User: A phenylalanine sits on a helix of bacterial ketosteroid isomerase, in a patch of helices and loops facing this nanobody.

Target: MVQKTELVHTFYAALAKGDFEAVGALLADNLVWHQPGHGVLSGVYSGKENVFAHLGKMAELSNGTFAIDQIDYITDNGNLVVAAVGFAVSAGERSIAMKGVDLFRFEGQYIQEVWLFSEKIDEEDRFWTLLSQN

Starting nanobody: EVQLVESGGGLVQPGGSLRLSCAASGFIFNFFNMAWYRQAPGKGRELVAGIAVGGRTNYADSVKGRFTISRDNAKNTLYLQMNSLRPEDTAVYYCAARSAFGGVDPDNYQYWGQGTLVTVSS

In silico complex, binder last:
Amino acid sequence: MVQKTELVHTFYAALAKGDFEAVGALLADNLVWHQPGHGVLSGVYSGKENVFAHLGKMAELSNGTFAIDQIDYITDNGNLVVAAVGFAVSAGERSIAMKGVDLFRFEGQYIQEVWLFSEKIDEEDRFWTLLSQN
Amino acid sequence: EVQLVESGGGLVQPGGSLRLSCAASGFIFNFFNMAWYRQAPGKGRELVAGIAVGGRTNYADSVKGRFTISRDNAKNTLYLQMNSLRPEDTAVYYCAARSAFGGVDPDNYQYWGQGTLVTVSS
């Protein structure tokens, strides 16, 4: 049995490497992904296909510059794993960086539900909206 | 296994044109930023052109207006159209790929081809 905190480290490493087969192997087929705020990317994405489409849109809008650039800590309570992170986007003349929290709910060894939290959600919402107007 | 295979290099006279191709396999092409780098003999490797997941392009000042980068996501292929070639464009040209989610340095490419030689001389 792999510790759930290790599975979340693996998720971030796979994402950074572009290893989407490995990312997909950690996700439940029917997972639910909660993107925070009231911006163009915000909302609830159900199912692995919809989550990958969402990540693709994020990559497109960010001009391929979205990064989890710091992991402060990852910790768990039962089937819930919390990651305190820093993230950044540097898309042309526009950039943003802030802290966030990612909450993962596991069922067995699979991520079944994800909630993302952003330190400065109003700033992030405006940032994504500005990028979408190109 | 990630593979990037360049083709289209060769010998061309000044003022001529070449089109380079890079066939990609082993990853989901649509999630990767792509670029062409070049390295002349005895020099460091330098960026020639980049094209992001969303299609935005950037160019080294020395090639703007002469070179065009493009990508065909359906064919998993990256292109570089090189016009008005000069002797100083002589180099080995490399295809490079970086995950759209890959770290804090957007210019730090993770995967590289073996290169194709372009020689511009009379």
């Amino acid at each position: 049995m792999v510790q759930k905190t290790e599975l979340v480290h693996t998720f971030y490493a796979a994402l950074a490497k572009g290893d989407f087969e490995a990312v997909g192997a950690l996700l439940a087929d029917n997972l639910v992904w909660h993107q925070p705020g009231h911006g163009v990317l915000s909302g609830v994405y159900s199912g692995k296909e919809n989550v990958f489409a969402h990540l693709g849109k994020m990559a497109e809008l960010s001009n391929g510059t979205f990064a989890i650039d710091q992991i402060d800590y990852i910790t768990d309570n039962g089937n819930l794993v919390v990651a305190a992170v820093g993230f950044a986007v540097s898309a042309g003349e526009r950039s943003i960086a802030m802290k966030g929290v990612d909450l993962f709910r596991f069922e067995g060894q699979y991520i079944q539900e994800v909630w993302l939290f952003s330190e400065k959600i109003d700033e992030e919402d405006r940032f994504w909206t500005l990028l979408s107007q190109n | 296994e990630v593979q990037l295979v360049e083709s289209g290099g060769g010998l061309v006279q000044p003022g001529g044109s070449l089109r380079l191709s890079c066939a990609a396999s082993g990853f989901i092409f649509n999630f990767f930023n792509m670029a062409w780098y070049r390295q002349a003999p005895g020099k460091g490797r330098e960026l020639v052109a980049g094209i992001a997941v969303g299609g935005r392009t950037n160019y080294a000042d020395s090639v703007k207006g002469r070179f065009t980068i493009s990508r065909d996501n359906a064919k998993n292929t990256l292109y570089l159209q090189m016009n008005s070639l000069r002797p100083e464009d002589t180099a080995v040209y490399y295809c490079a790929a970086r995950s759209a989610f890959g770290g804090v340095d957007p210019d730090n490419y993770q995967y590289w081809g073996q290169g194709t030689l372009v020689t511009v001389s009379s």

How do they meet?

Reply: That residue, target Phe20, touches binder Ile28 and Phe31 in CDR1 and Phe101 in CDR3, numbering sequentially along each chain. All structures and binding effects here are a model's plausible estimates, not measurements. Each mutant is compared with the reference, the best design so far.

User: Binder Phe101 rests against target Leu15, Phe20, Leu55, Ala59 and Phe66. Should Phe101Tyr be considered a gain-of-binding mutant?

Reply: No, it is predicted to lose binding heavily, and no reliable pose emerges. The added hydroxyl probably suits this nonpolar pocket poorly.

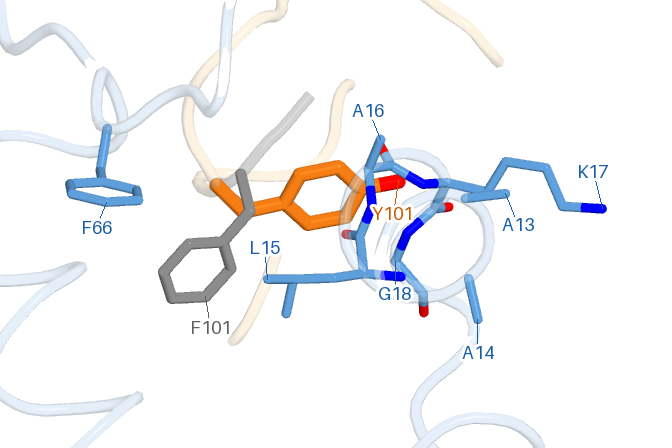
Phe101Tyr overlaid on the reference pose near target Leu15 and Phe66, with the old side chain gray, the new orange and target residues blue. Throughout, dashed lines are the polar contacts of just the one model drawn; the text follows the consensus of the predictions, so the two can differ.

User: Binder Asn33 in CDR1 touches target Gly64 and hydrogen-bonds to its backbone. How does Asn33Tyr fare?

Reply: Far worse in the prediction, with no dependable placement. A bulky ring likely cannot reproduce the short amide's hydrogen bond.

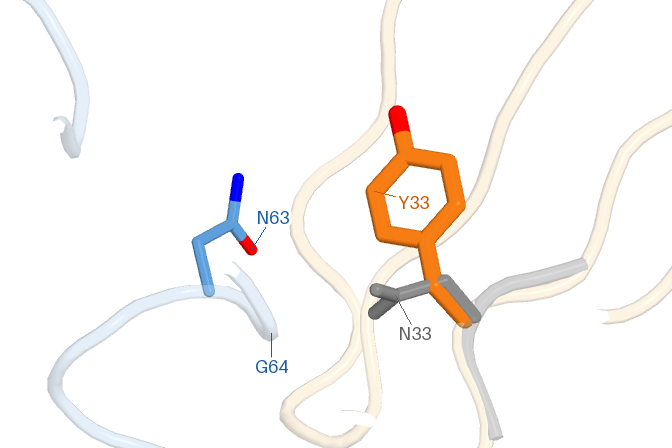
Asn33Tyr beside target Asn63 and Gly64.

User: Binder Ile28 leans on target Phe20. Would Ile28Asn make the complex more or less stable?

Reply: About equally stable, as modelled, so the reference stays. Asparagine only grazes target Gly18 and Phe20, while binder Val104 gains contact with target Ala88. The isoleucine's packing seems dispensable.

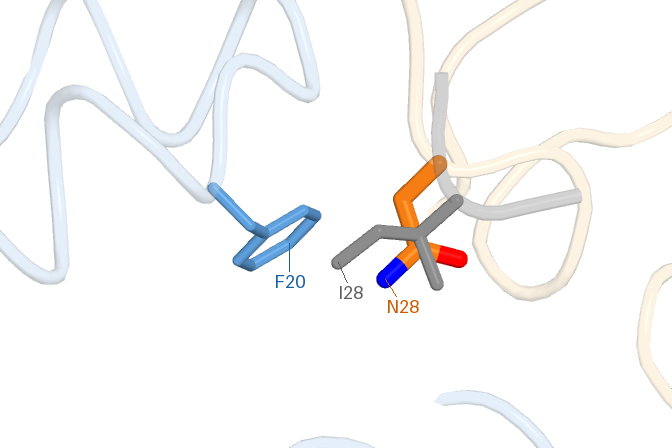
Ile28Asn beside target Phe20.

User: Besides that Ile28 contact, binder CDR3 has Ala100 against target Gly64, Gly103 grazing target Ala67, and Tyr111 hydrogen-bonded to target Lys17's backbone. Are Ile28Thr, Ala100Ser, Gly103Val and Tyr111Arg together harmful or helpful?

Reply: Harmful, by prediction, and the pose becomes uncertain. Enlarging small CDR3 residues may crowd the interface, but no single substitution can be blamed.

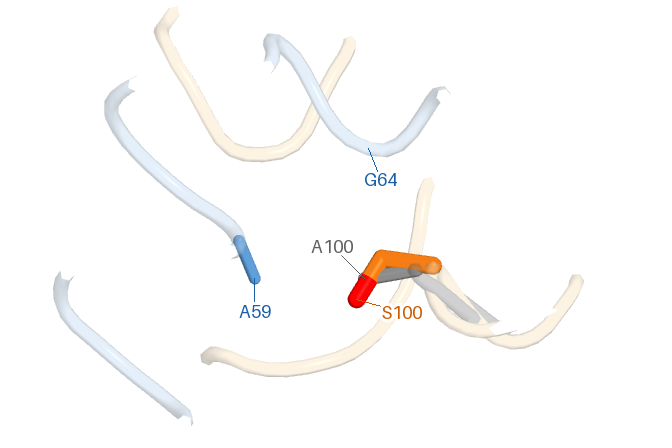
Ala100Ser beside target Ala59 and Gly64.

User: Binder Gly102 in CDR3 brushes target Ala16 and Phe66. Would Gly102Trp be an upgrade?

Reply: No, a large predicted downgrade, without a convincing pose. The loop may need glycine's flexibility or lack room for an indole.

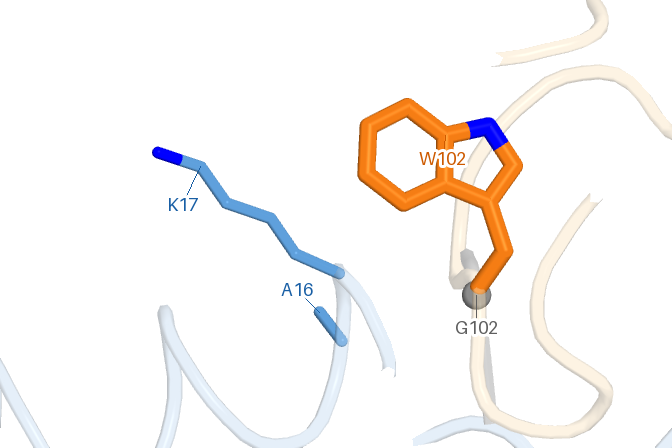
Gly102Trp beside target Ala16 and Lys17.

User: Back to binder Ala100, against target Gly64. Does Ala100Val gain binding?

Reply: No, computed binding falls sharply, and the placement is unreliable. A branched side chain probably cannot fit so near the target backbone.

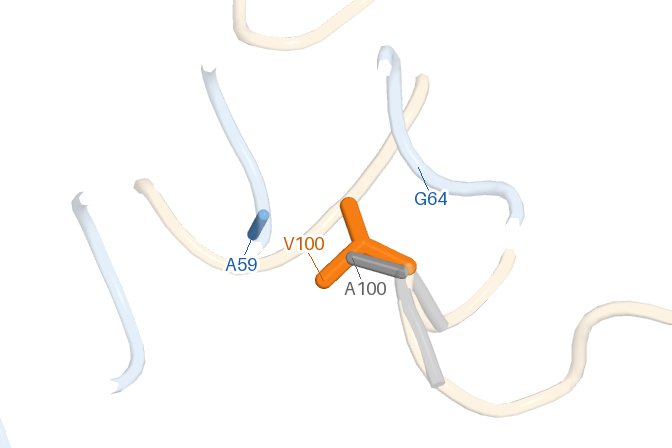
Ala100Val beside target Ala59 and Gly64.

User: How does Ala100Tyr fare at that same contact?

Reply: Far worse than the reference, with no settled pose predicted. This again suggests a tight space.

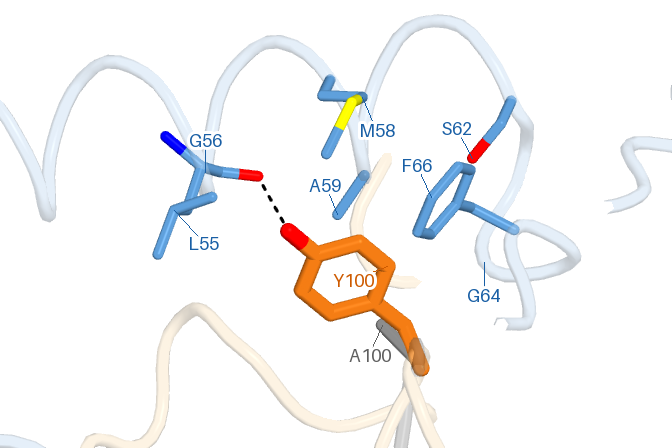
Ala100Tyr among target Leu55, Ala59, Gly64 and Phe66.

User: Binder Val53 in CDR2 touches target Ala59. Would Val53Arg make the complex more or less stable?

Reply: Much less stable, the model suggests, and its geometry is unclear. A long, charged side chain presumably suits this small nonpolar contact badly.

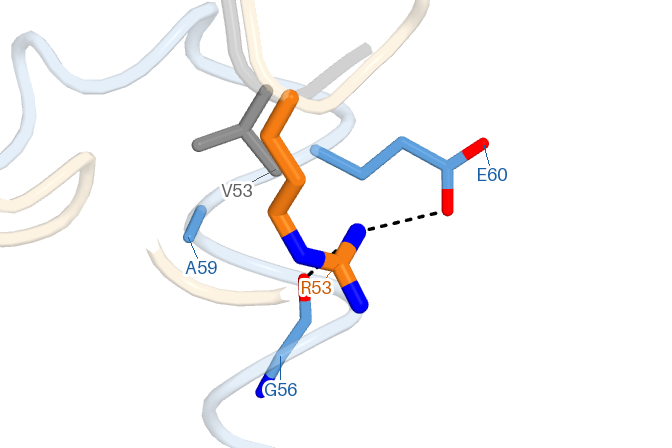
Val53Arg near target Gly56, Ala59 and Glu60.

User: Binder Ala52 in CDR2 sits against target Asn63. Is Ala52Leu harmful or helpful?

Reply: Helpful in the prediction, so it becomes the reference. Leucine keeps that contact. Binder Phe31 gains target Phe52, binder Phe32 gains target Phe20, and binder Gly103 forms a backbone hydrogen bond with target Phe66. Meanwhile binder Ile28 and Arg56 lose their packing against target Phe20 and Asn63 respectively, and binder Ser99 loses its bond to target Gly18. The larger side chain may reseat the nanobody.

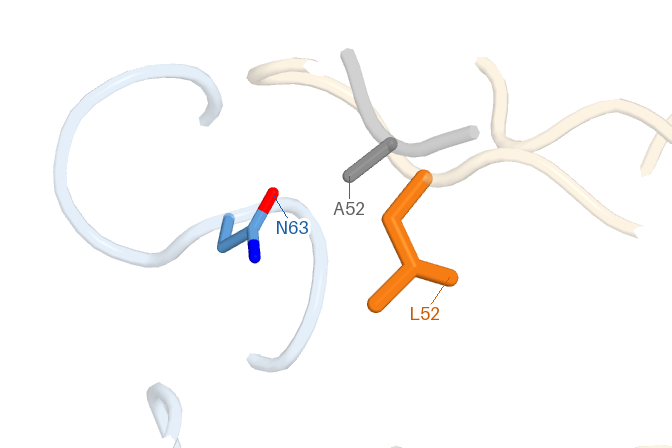
Ala52Leu beside target Asn63.

User: Binder Phe31 now contacts target Phe20, Phe52, Leu55 and Gly56, and binder Gly103 has its new bond. Binder Arg56 skims target Asn63, and binder Tyr111 the surface around target Gly18. Would Phe31Trp, Arg56Lys, Gly103Leu and Tyr111Phe be an upgrade?

Reply: No, a large computed downgrade. Tryptophan keeps the same partners and lysine still skims target Asn63, but binder Phe111 has no steady contact and Leu103 merely brushes target Ala16. Binder positions 100 and 103 lose their backbone bonds to target Phe66, and binder Val104 and Gln110 lose packing. CDR3 distortion is plausible, though no substitution is isolated.

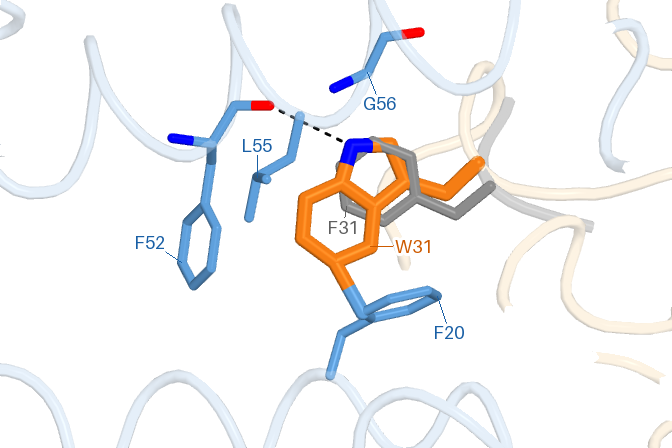
Phe31Trp among target Phe20, Phe52, Leu55 and Gly56.

User: With Leu52 in the binder, Phe101 occupies the same pocket. Does Phe101Tyr gain binding in this background?

Reply: No, predicted binding again drops steeply, with no trustworthy pose. Burying a hydroxyl probably remains costly.

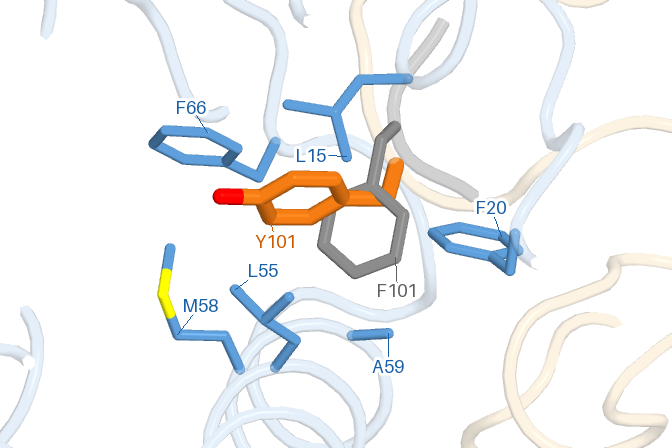
Phe101Tyr among target Leu15, Phe20, Leu55, Met58 and Phe66.

User: Binder Leu52 contacts target Asn63, which binder Gly54 grazes; binder Phe101 fills its pocket, and Gln110 in CDR3 touches target Lys17. How do Leu52Asn, Gly54His, Phe101Gln and Gln110Trp fare together?

Reply: Far worse, as modelled, with no clear placement. Putting a polar amide in the pocket is a likely cause, but the other substitutions may contribute.

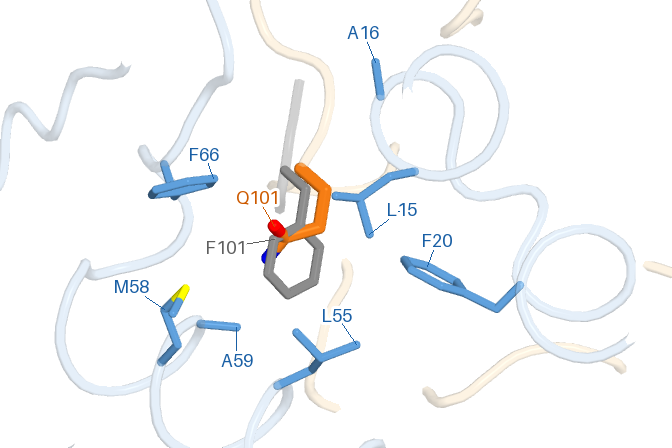
Phe101Gln overlaid on the reference pose among target Leu15, Phe20, Leu55 and Phe66.

User: In the reference, binder Ile28 lies against target Phe52. Would Ile28Leu make the complex more or less stable?

Reply: More stable, by prediction, and it joins Leu52 in the new reference. Leucine reaches both target Phe20 and Phe52, perhaps because it branches farther from the backbone. Binder Glu1's backbone also bonds to target Glu21, and binder Tyr111 settles against target Gly18.

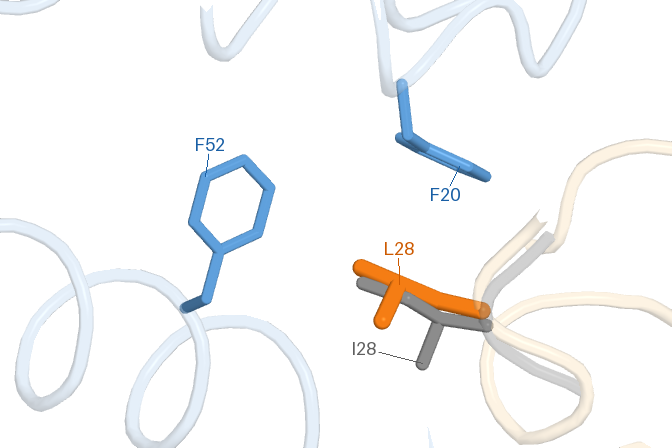
Ile28Leu beside target Phe20 and Phe52.

User: In binder CDR1, Asn30 grazes target Gly56, Phe31 covers the patch around target Phe20, and Met34 has no steady target contact. Binder Gln110 touches target Lys17 and bonds to target Ala16's backbone. Are Asn30Gly, Phe31Met, Met34Leu and Gln110His harmful or helpful?

Reply: Helpful, the model predicts, and all four enter the reference. Binder Met31 keeps the ring's partners, while Gly30 and Leu34 make no steady contact. Binder His110 keeps target Lys17 but loses the hydrogen bond. Binder Ser99 and Ala100 gain packing against target Ala16 and Ala59 respectively. CDR3 may sit more snugly, though credit belongs to the set.

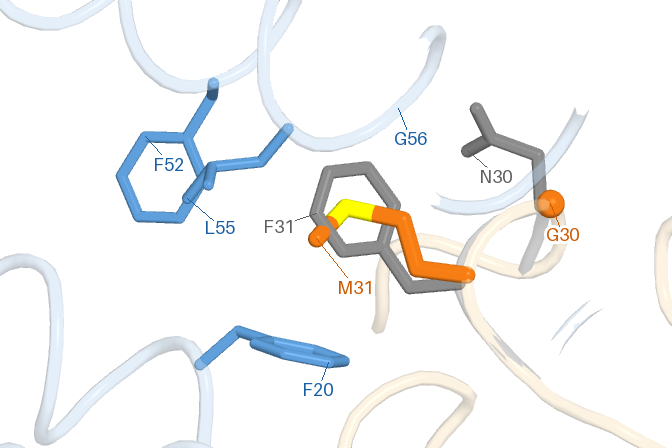
Phe31Met and Asn30Gly near target Phe20, Phe52, Leu55 and Gly56.

User: Binder Phe101's pocket now includes target Met58. Would Phe101Val be an upgrade?

Reply: No, a predicted downgrade. Valine retains target Leu15, Phe20 and Ala59 but misses Leu55, Met58 and Phe66, so it probably underfills the pocket. Binder Phe27 and Val104 gain contacts, but Asn33 and Ala100 lose some, including the latter's backbone bond to target Phe66.

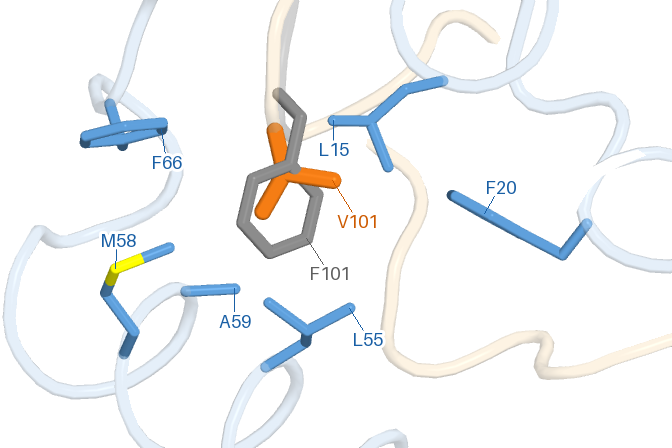
Phe101Val among target Leu15, Phe20, Leu55, Met58 and Phe66.

User: Binder Ala100 has that bond in the reference and touches target Ala59 and Gly64. Is Ala100Leu a gain-of-binding mutant?

Reply: No, it is expected to lose much binding, and no credible pose remains. Like valine and tyrosine, leucine seems too large here.

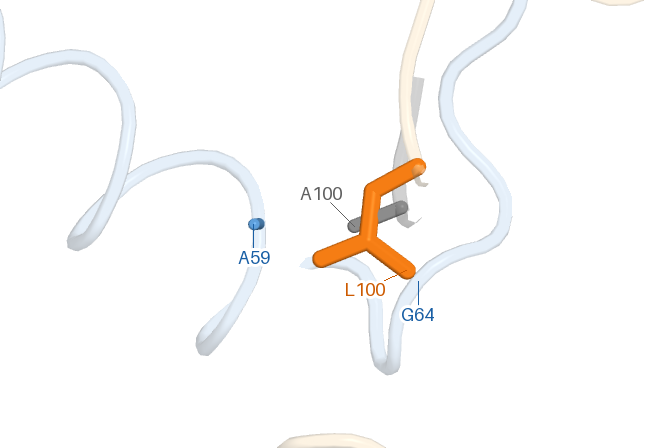
Ala100Leu beside target Ala59 and Gly64.

User: Binder Met31 contacts target Phe20, Phe52, Leu55 and Gly56. Binder Gly54's backbone bonds to target Asn63, which binder Arg56 brushes, and binder Tyr111 touches and hydrogen-bonds to target Gly18. How do Met31Asp, Gly54Lys, Arg56Thr and Tyr111Phe fare?

Reply: About equally in the prediction, so the reference stays. Aspartate keeps only target Phe20, and phenylalanine keeps tyrosine's packing without its bond. Lysine retains the backbone bond and lies against target Glu60 and Asn63, while binder Thr56 and Val53 add bonds to that asparagine. Gains in CDR2 may offset losses elsewhere.

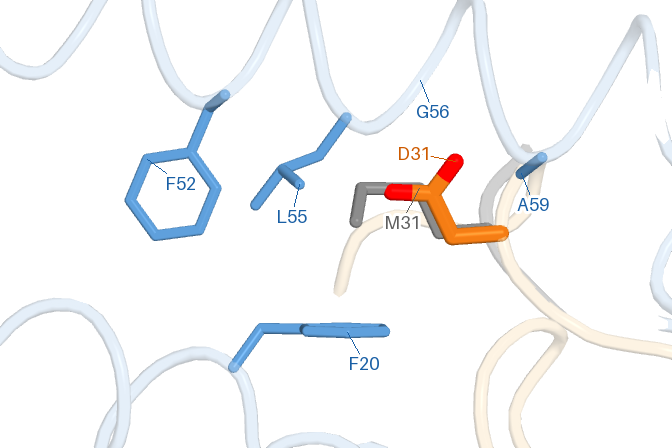
Met31Asp near target Phe20, Phe52, Leu55 and Gly56.

User: Which design is best overall?

Reply: The one carrying Ile28Leu, Asn30Gly, Phe31Met, Met34Leu, Ala52Leu and Gln110His. It is predicted to be far better than the start, with a confidently modelled interface.

Final nanobody: EVQLVESGGGLVQPGGSLRLSCAASGFLFGMFNLAWYRQAPGKGRELVAGILVGGRTNYADSVKGRFTISRDNAKNTLYLQMNSLRPEDTAVYYCAARSAFGGVDPDNYHYWGQGTLVTVSS

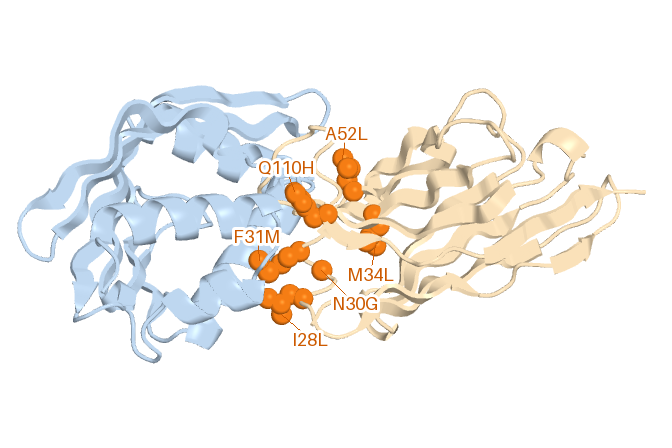
The final complex, with the target pale blue, the binder pale orange and side chains that differ from the start as orange spheres.

User: What does this target want from a binder?

Reply: The predictions favor phenylalanine at binder position 101, filling the nonpolar pocket beside target Phe20. Around it they favor small residues, Ala100, Gly102 and Gly103, whose backbones hydrogen-bond to target Phe66.

In CDR1, they favor Leu28 against target Phe20 and Phe52, and Asn33 bonding to target Gly64. Binder Met31 also covers that aromatic patch, though its individual worth is unresolved. In CDR2, they favor aliphatic side chains: Leu52 against target Asn63 and Val53 against target Ala59.

They disfavor a polar or smaller side chain at binder position 101, bulk at 100 or 102, tyrosine at 33 and arginine at 53.